User: Which surface of the target does this binder cover? The target is a bacterial mRNA interferase, and the design is a 73-residue minibinder.

Target: MHIKRGHLYIVDFNPRVRTKPGKLRPALVVQSNLVNEAGYPSTIVIPTTSKLIDDPGILRYRLPKGTGALDCDSDLLLGQLIAVANESFSKELGALPESAIEEIERRIKTILSL

Starting binder: QKKRRDNKLIALLILMAISNGGKVDKKKFEAYAKKLKSSRAKKFAKSLMKQAENGKFDPVKVEREFDKFIKSQ

Folding the sequences together gives this model.
């Protein structure tokens, strides 16, 4: 699997519990391609949820259905950056638009006080 | 594949420069650059070295240049 920043992938967030596909979620890769191309064995991602809320504030970024090949409206959970093993990646979905990546980056900088 | 190996070598060069405040050991750089297969990758690496030597190495700019490099194939 070629892991690229700014792309969505199906990721297994609980690989020890392989009985249900409900632990498989689309996630956005936010790790630098410098690190990805260097062959680092884990990747920092932001998971999605289809359980939407009203007025999500800065901690959620809406991805409409079809964005990055998503099959339903989803929110990126920007407060839930997590490192996952590269073996947990199963399928590439697609790239987000550059404008979305720029806004997501801006929010992450605020959330992390960078 | 040749593209993936070149990309890895360039990524390692950039990460070393970032770790060293934008400076690159010329001998180590040249050793890595000799391993590059494509002329496009060699040209990109020469540009990185020039930026480091001139004190113009900006990690944010270089990361964006690297992203364009790996996309353009």
């Amino acid at each position: 699997m070629h892991i690229k920043r700014g792309h969505l992938y199906i990721v297994d967030f609980n690989p020890r519990v392989r009985t249900k596909p409900g632990k498989l979620r689309p996630a956005l890769v936010v790790q630098s391609n410098l690190v990805n191309e260097a062959g680092y064995p884990s990747t920092i991602v932001i998971p999605t949820t289809s359980k939407l809320i009203d007025d999500p504030g800065i901690l959620r970024y809406r991805l409409p259905k079809g964005t990055g090949a998503l099959d339903c409206d989803s929110d990126l959970l920007l407060g839930q950056l997590i490192a996952v093993a590269n073996e947990s990646f199963s399928k590439e979905l697609g790239a987000l638009p550059e404008s979305a990546i720029e806004e997501i980056e801006r929010r992450i900088k605020t959330i992390l006080s960078l | 594949q040749k593209k993936r190996r070149d990309n890895k070598l360039i990524a390692l060069l950039i990460l070393m420069a970032i770790s060293n405040g934008g400076k690159v050991d010329k001998k180590k750089f040249e050793a890595y650059a000799k391993k590059l297969k494509s002329s496009r990758a060699k040209k990109f690496a020469k540009s990185l070295m020039k930026q480091a030597e001139n004190g113009k190495f900006d990690p944010v700019k270089v990361e964006r240049e690297f992203d364009k490099f790996i996309k353009s194939q």

Advisor: It covers a short helical patch on the target: Asn33, Leu34, Glu37 and Ala38, plus Ser32 in the adjoining loop. The binder's helix 1 lies across this patch with Lys8, Ala11, Leu12, Ile14 and Leu15, and its helix 4 adds Glu63, Phe66, Asp67 and Ile70. Every structure and binding outcome here is a computational prediction, not a measurement.

User: Quick sanity check on the binder mutations K8E, I18D and F66Y: gain, loss, or wash?

Advisor: A large predicted loss. Lys8 rests against the target's Glu37 and Ala38, whereas glutamate hardly reaches Glu37, plausibly through charge repulsion. Asp18 loses isoleucine's faint contact with target Leu34. Tyr66 keeps phenylalanine's partners, but its neighbour Asp67 loses a hydrogen bond to target Asn33.

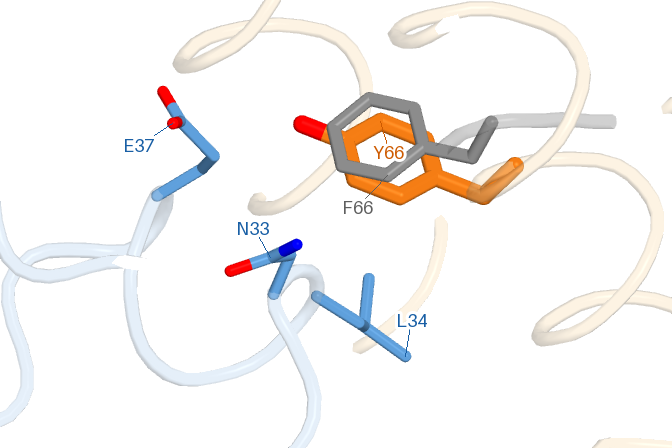
F66Y beside target Asn33, Leu34 and Glu37, with the old side chain gray, the new one orange and target residues blue. Dashes in these pictures mark polar contacts in a single prediction; the description keeps to bonds found in a majority of the models.

User: Do R5M and K61Q favour binding or disfavour it?

Advisor: They favour it in the prediction, and both carry forward in the best design so far. Neither position, in helices 1 and 4 respectively, holds a lasting contact with the target before or after, so the contacts don't explain the gain.

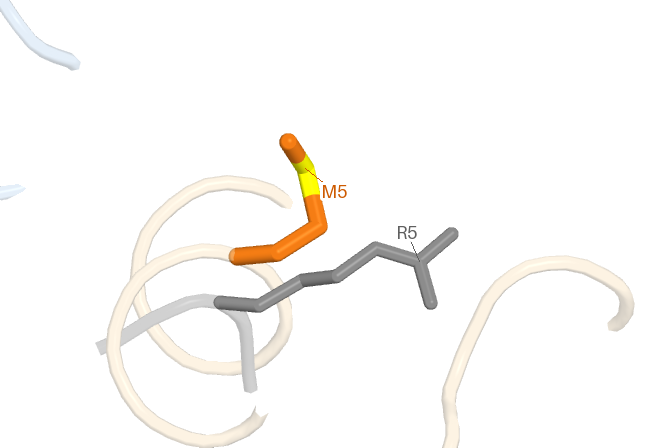
R5M, with no target residue near enough to draw.

User: What is the expected outcome of L15I with F66L, relative to the best design so far?

Advisor: Likely much impaired. The binder's Leu15 presses on target Leu34, and Phe66 spans target Asn33, Leu34 and Glu37. The variant cannot be placed reliably. Both replacements are hydrophobic, which suggests that shape matters too.

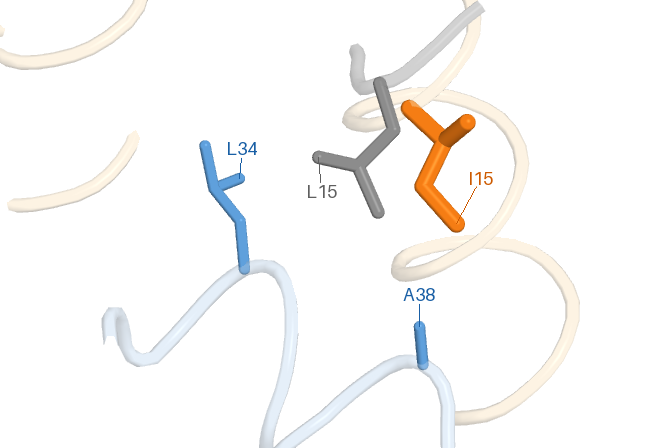
L15I, overlaid on the earlier design's pose, with target Leu34 and Ala38.

User: N7R, F44L and E53K: gain, loss, or wash?

Advisor: A large computed loss. In helix 1, Asn7 only grazes target Glu37, while Arg7 lies against it and forms a salt bridge. Positions 44 and 53, in helix 3, have no steady target contact. Changing them may disturb the binder's fold, though this step cannot establish that.

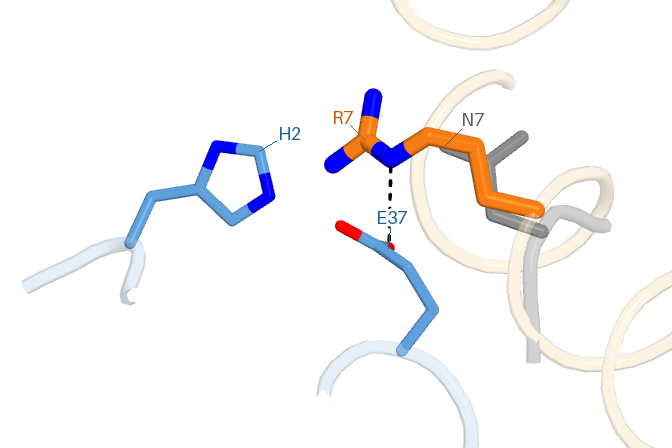
N7R with target His2 and Glu37.

User: Does N7R paired with Y32K favour binding or disfavour it?

Advisor: Neither, it seems from the prediction, so the pair is not kept. Arg7 again forms its salt bridge with target Glu37, and binder position 32, in helix 2, stays off the interface. An added salt bridge does not guarantee a better design.

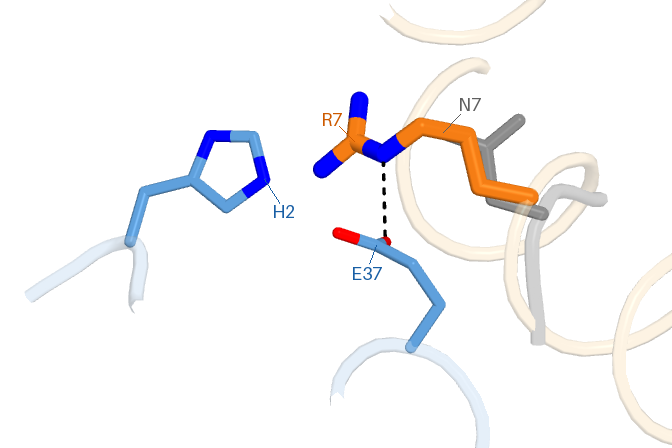
N7R beside target His2 and Glu37.

User: How are L15M and F66L expected to compare with the best design so far?

Advisor: Likely far worse. No dependable binding arrangement emerges. Flexible methionine and a smaller leucine may fail to cover target Leu34 as the binder's Leu15 and Phe66 do.

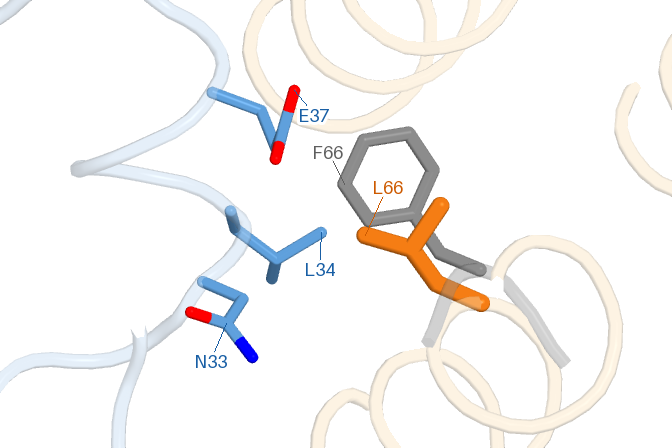
F66L with target Asn33, Leu34 and Glu37.

User: Quick check on V62A and D67Y: gain, loss, or wash?

Advisor: A large predicted loss. In helix 4, Asp67 hydrogen-bonds to target Asn33, which the bulky tyrosine only brushes. Losing that bond may contribute, but so may V62A, although it makes no steady target contact.

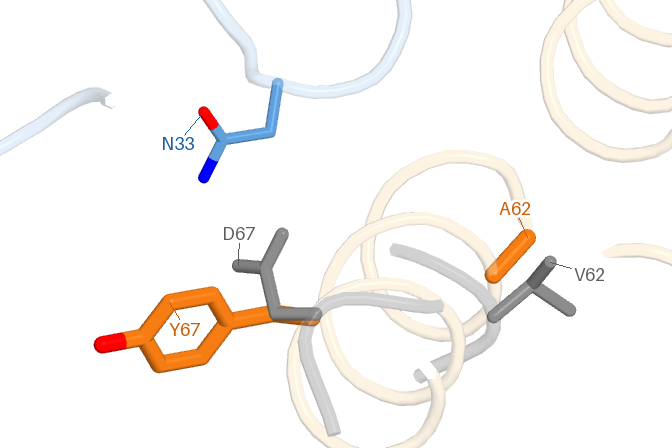
D67Y and V62A with target Asn33.

User: Do L12W and D67L favour binding or disfavour it?

Advisor: They disfavour it, as modelled. Trp12 still meets target Ala38, and Leu67 touches target Asn33 but cannot hydrogen-bond through its side chain. Elsewhere, Glu63 loses its hydrogen bond to target Ser32, Ala11 leaves target Leu34, and Phe66 leaves target Asn33. The large tryptophan may be shifting the fit.

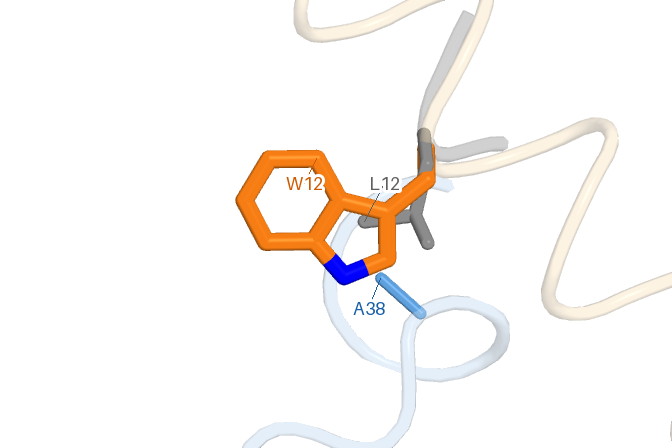
L12W with target Ala38.

User: What is the expected outcome of L12I with F66L?

Advisor: Likely much impaired. Leu12's contact with target Ala38 and Phe66's broad coverage give way to an uncertain placement. F66L recurs in three such steps, which implicates the lost ring, although none of them tests it alone.

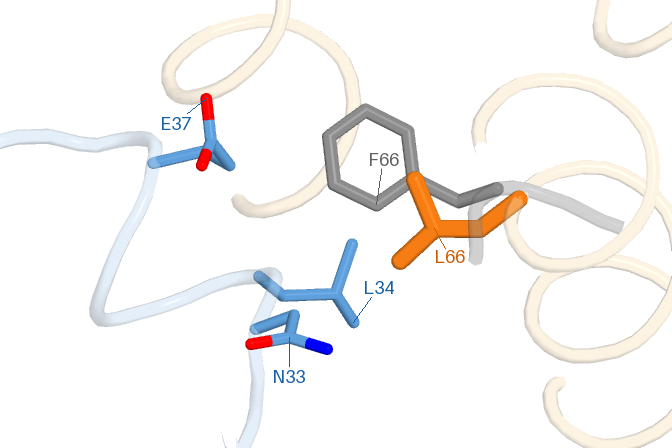
F66L, overlaid on the earlier design's pose, with target Asn33, Leu34 and Glu37.

User: L15Q, F66H and D67G: gain, loss, or wash?

Advisor: A large computed loss, with no trustworthy placement. Two hydrophobic partners of target Leu34 become more polar. Glycine also removes the side chain that bonds to target Asn33 and may loosen helix 4. Any of these could contribute.

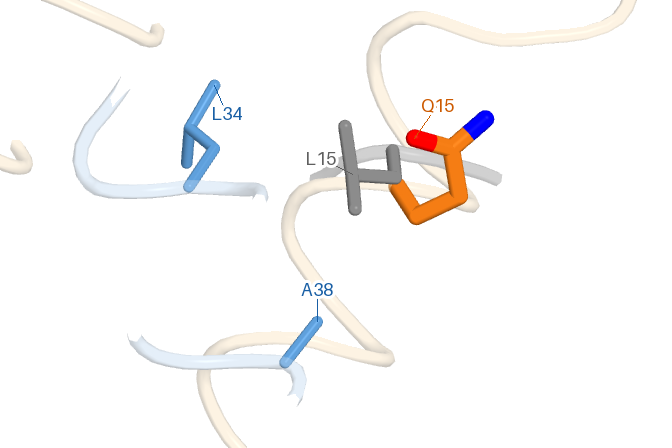
L15Q, overlaid on the earlier design's pose, with target Leu34 and Ala38.

User: Do N7R, D67E and I70L favour binding or disfavour it?

Advisor: They favour it in the prediction, and all three join the best design so far. Arg7 makes its salt bridge with target Glu37. Glu67, one carbon longer than aspartate, keeps the hydrogen bond to target Asn33 and now nestles against it too. Leu70 retains isoleucine's contact with that asparagine and also reaches target Glu37. Since earlier steps containing N7R bring no gain, the helix 4 mutations may matter, but none is isolated.

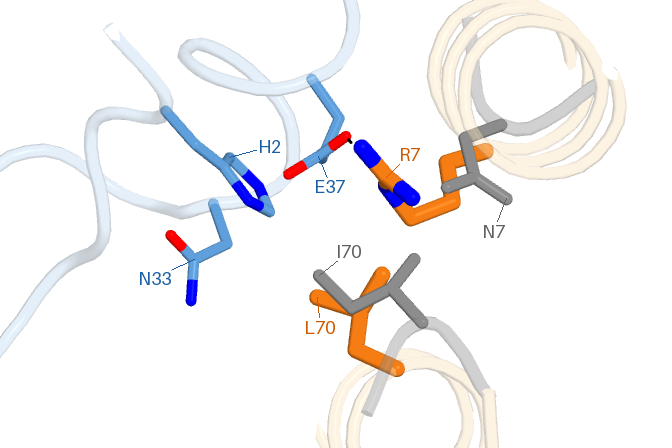
I70L and N7R with target His2, Asn33 and Glu37.

User: How are A11R and I18V expected to fare against that design?

Advisor: Likely far worse. The binder's Ala11 fits among target Leu34, Glu37 and Ala38, while Ile18 only skims that leucine. The variant has no reliable placement, probably because arginine is too large for alanine's space, though I18V may contribute.

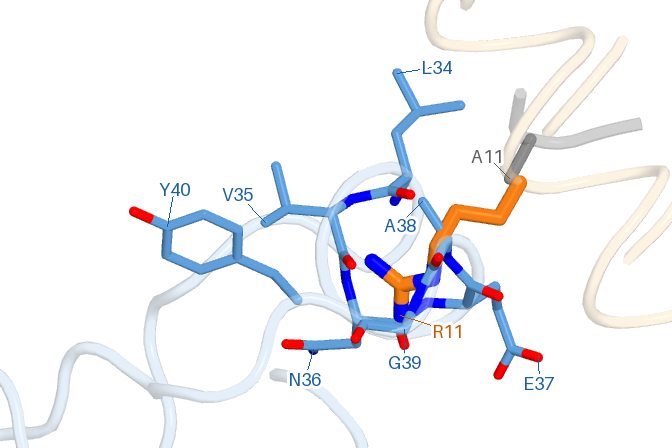
A11R, overlaid on the earlier design's pose, with target residues Leu34 through Tyr40.

User: Quick check on E63D and K71R: gain, loss, or wash?

Advisor: A predicted loss. Glu63 hydrogen-bonds to target Ser32 and leans on target Leu34. Aspartate has the same charge but scarcely reaches either, suggesting that length matters. Further along helix 4, Arg71 also loses lysine's faint contact with target Glu98.

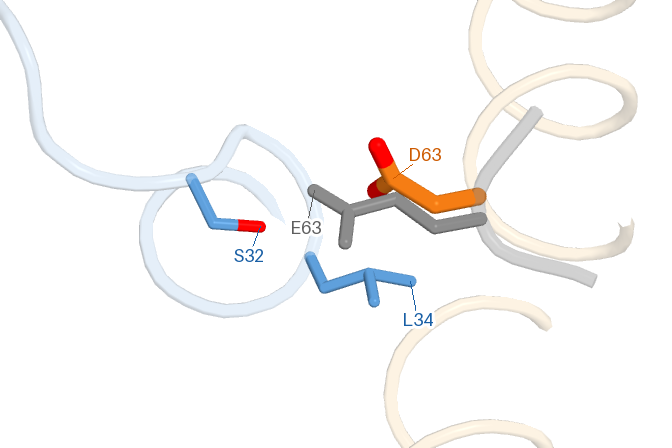
E63D with target Ser32 and Leu34.

User: Do L12E, V24P and V60A favour binding or disfavour it?

Advisor: They disfavour it, as computed. Leu12 sits against target Ala38, whereas Glu12 makes only glancing contact, perhaps because a charge suits a methyl group poorly. Binder positions 24, in a loop, and 60, in helix 4, stay off the interface but could affect the fold.

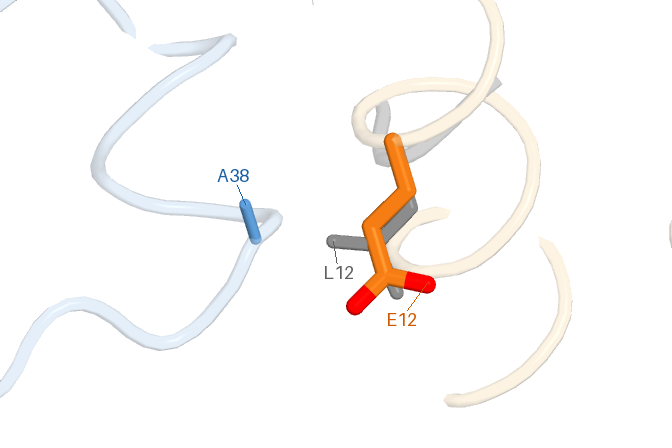
L12E with target Ala38.

User: What is the expected outcome of L12R, L15Q and L70F?

Advisor: Likely much impaired, and the binder's position becomes uncertain. Polar side chains replace the leucines covering target Ala38 and Leu34, probably a poor match for that nonpolar surface. Phe70 might also crowd target Asn33 and Glu37, where leucine fits.

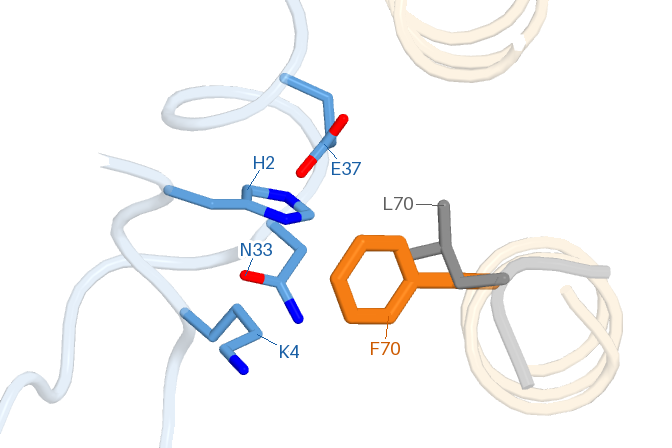
L70F with target His2, Lys4, Asn33 and Glu37.

User: L15F, F66Y and L70R: gain, loss, or wash?

Advisor: A large predicted loss. Phe15 trades target Leu34 for Ala38 and Tyr40, Tyr66 loses target Asn33, and Arg70 loses target Glu37. The binder's Arg7 and Lys8 also lose their packing. Glu63 settles against target Ser32, but overall the larger side chains seem to displace the interface.

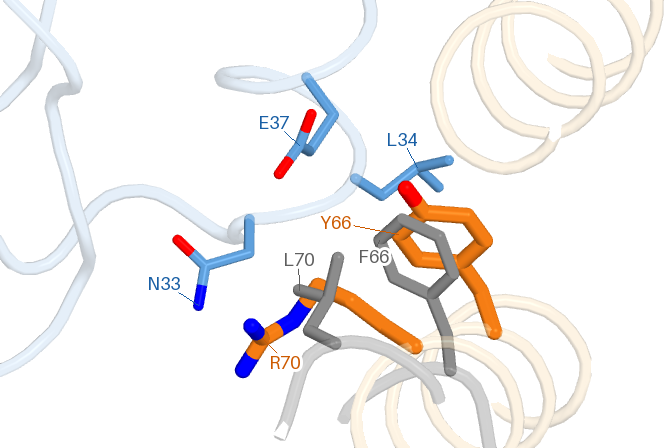
F66Y and L70R with target Asn33, Leu34 and Glu37.

User: Which design is best overall?

Advisor: The one carrying R5M, N7R, K61Q, D67E and I70L. Its predicted binding is far better than the starting design's, and its interface is modelled with confidence.

Final binder: QKKRMDRKLIALLILMAISNGGKVDKKKFEAYAKKLKSSRAKKFAKSLMKQAENGKFDPVQVEREFEKFLKSQ

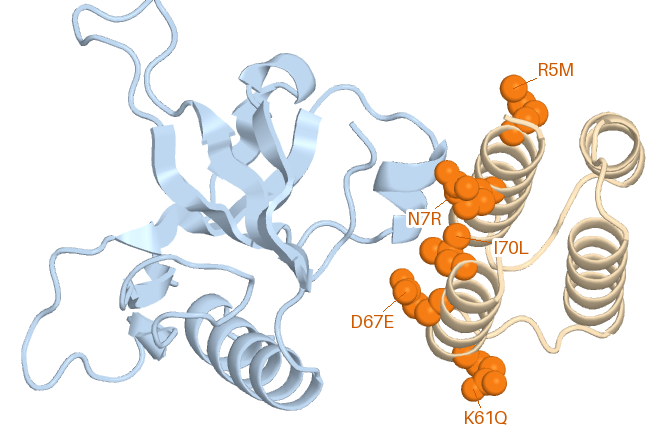
The whole final complex, with the target pale blue, the binder pale orange and side chains that differ from the start as orange spheres.

User: What does this target want from a binder?

Advisor: The predictions favour a close-fitting nonpolar surface over target Leu34 and Ala38. The binder supplies it with a small Ala11, aliphatic Leu12, Ile14 and Leu15, and the aromatic ring of Phe66.

Around that centre, they favour side chains with enough reach: Glu63 to hydrogen-bond with target Ser32, Glu67 with target Asn33, and positively charged Arg7 and Lys8 beside target Glu37. Leu70 spans target Asn33 and Glu37. The binder's Met5 and Gln61 are favoured as a pair, for reasons the contacts don't reveal.

They disfavour designs with bulk at binder position 11, polar residues at 12 or 15, a negative charge at 8, a shorter side chain at 63, or no hydrogen bond from 67. Even conservative replacements of Leu15 and Phe66 appear only in designs predicted to be far worse. Because every step combines mutations, these preferences for single positions remain inferences.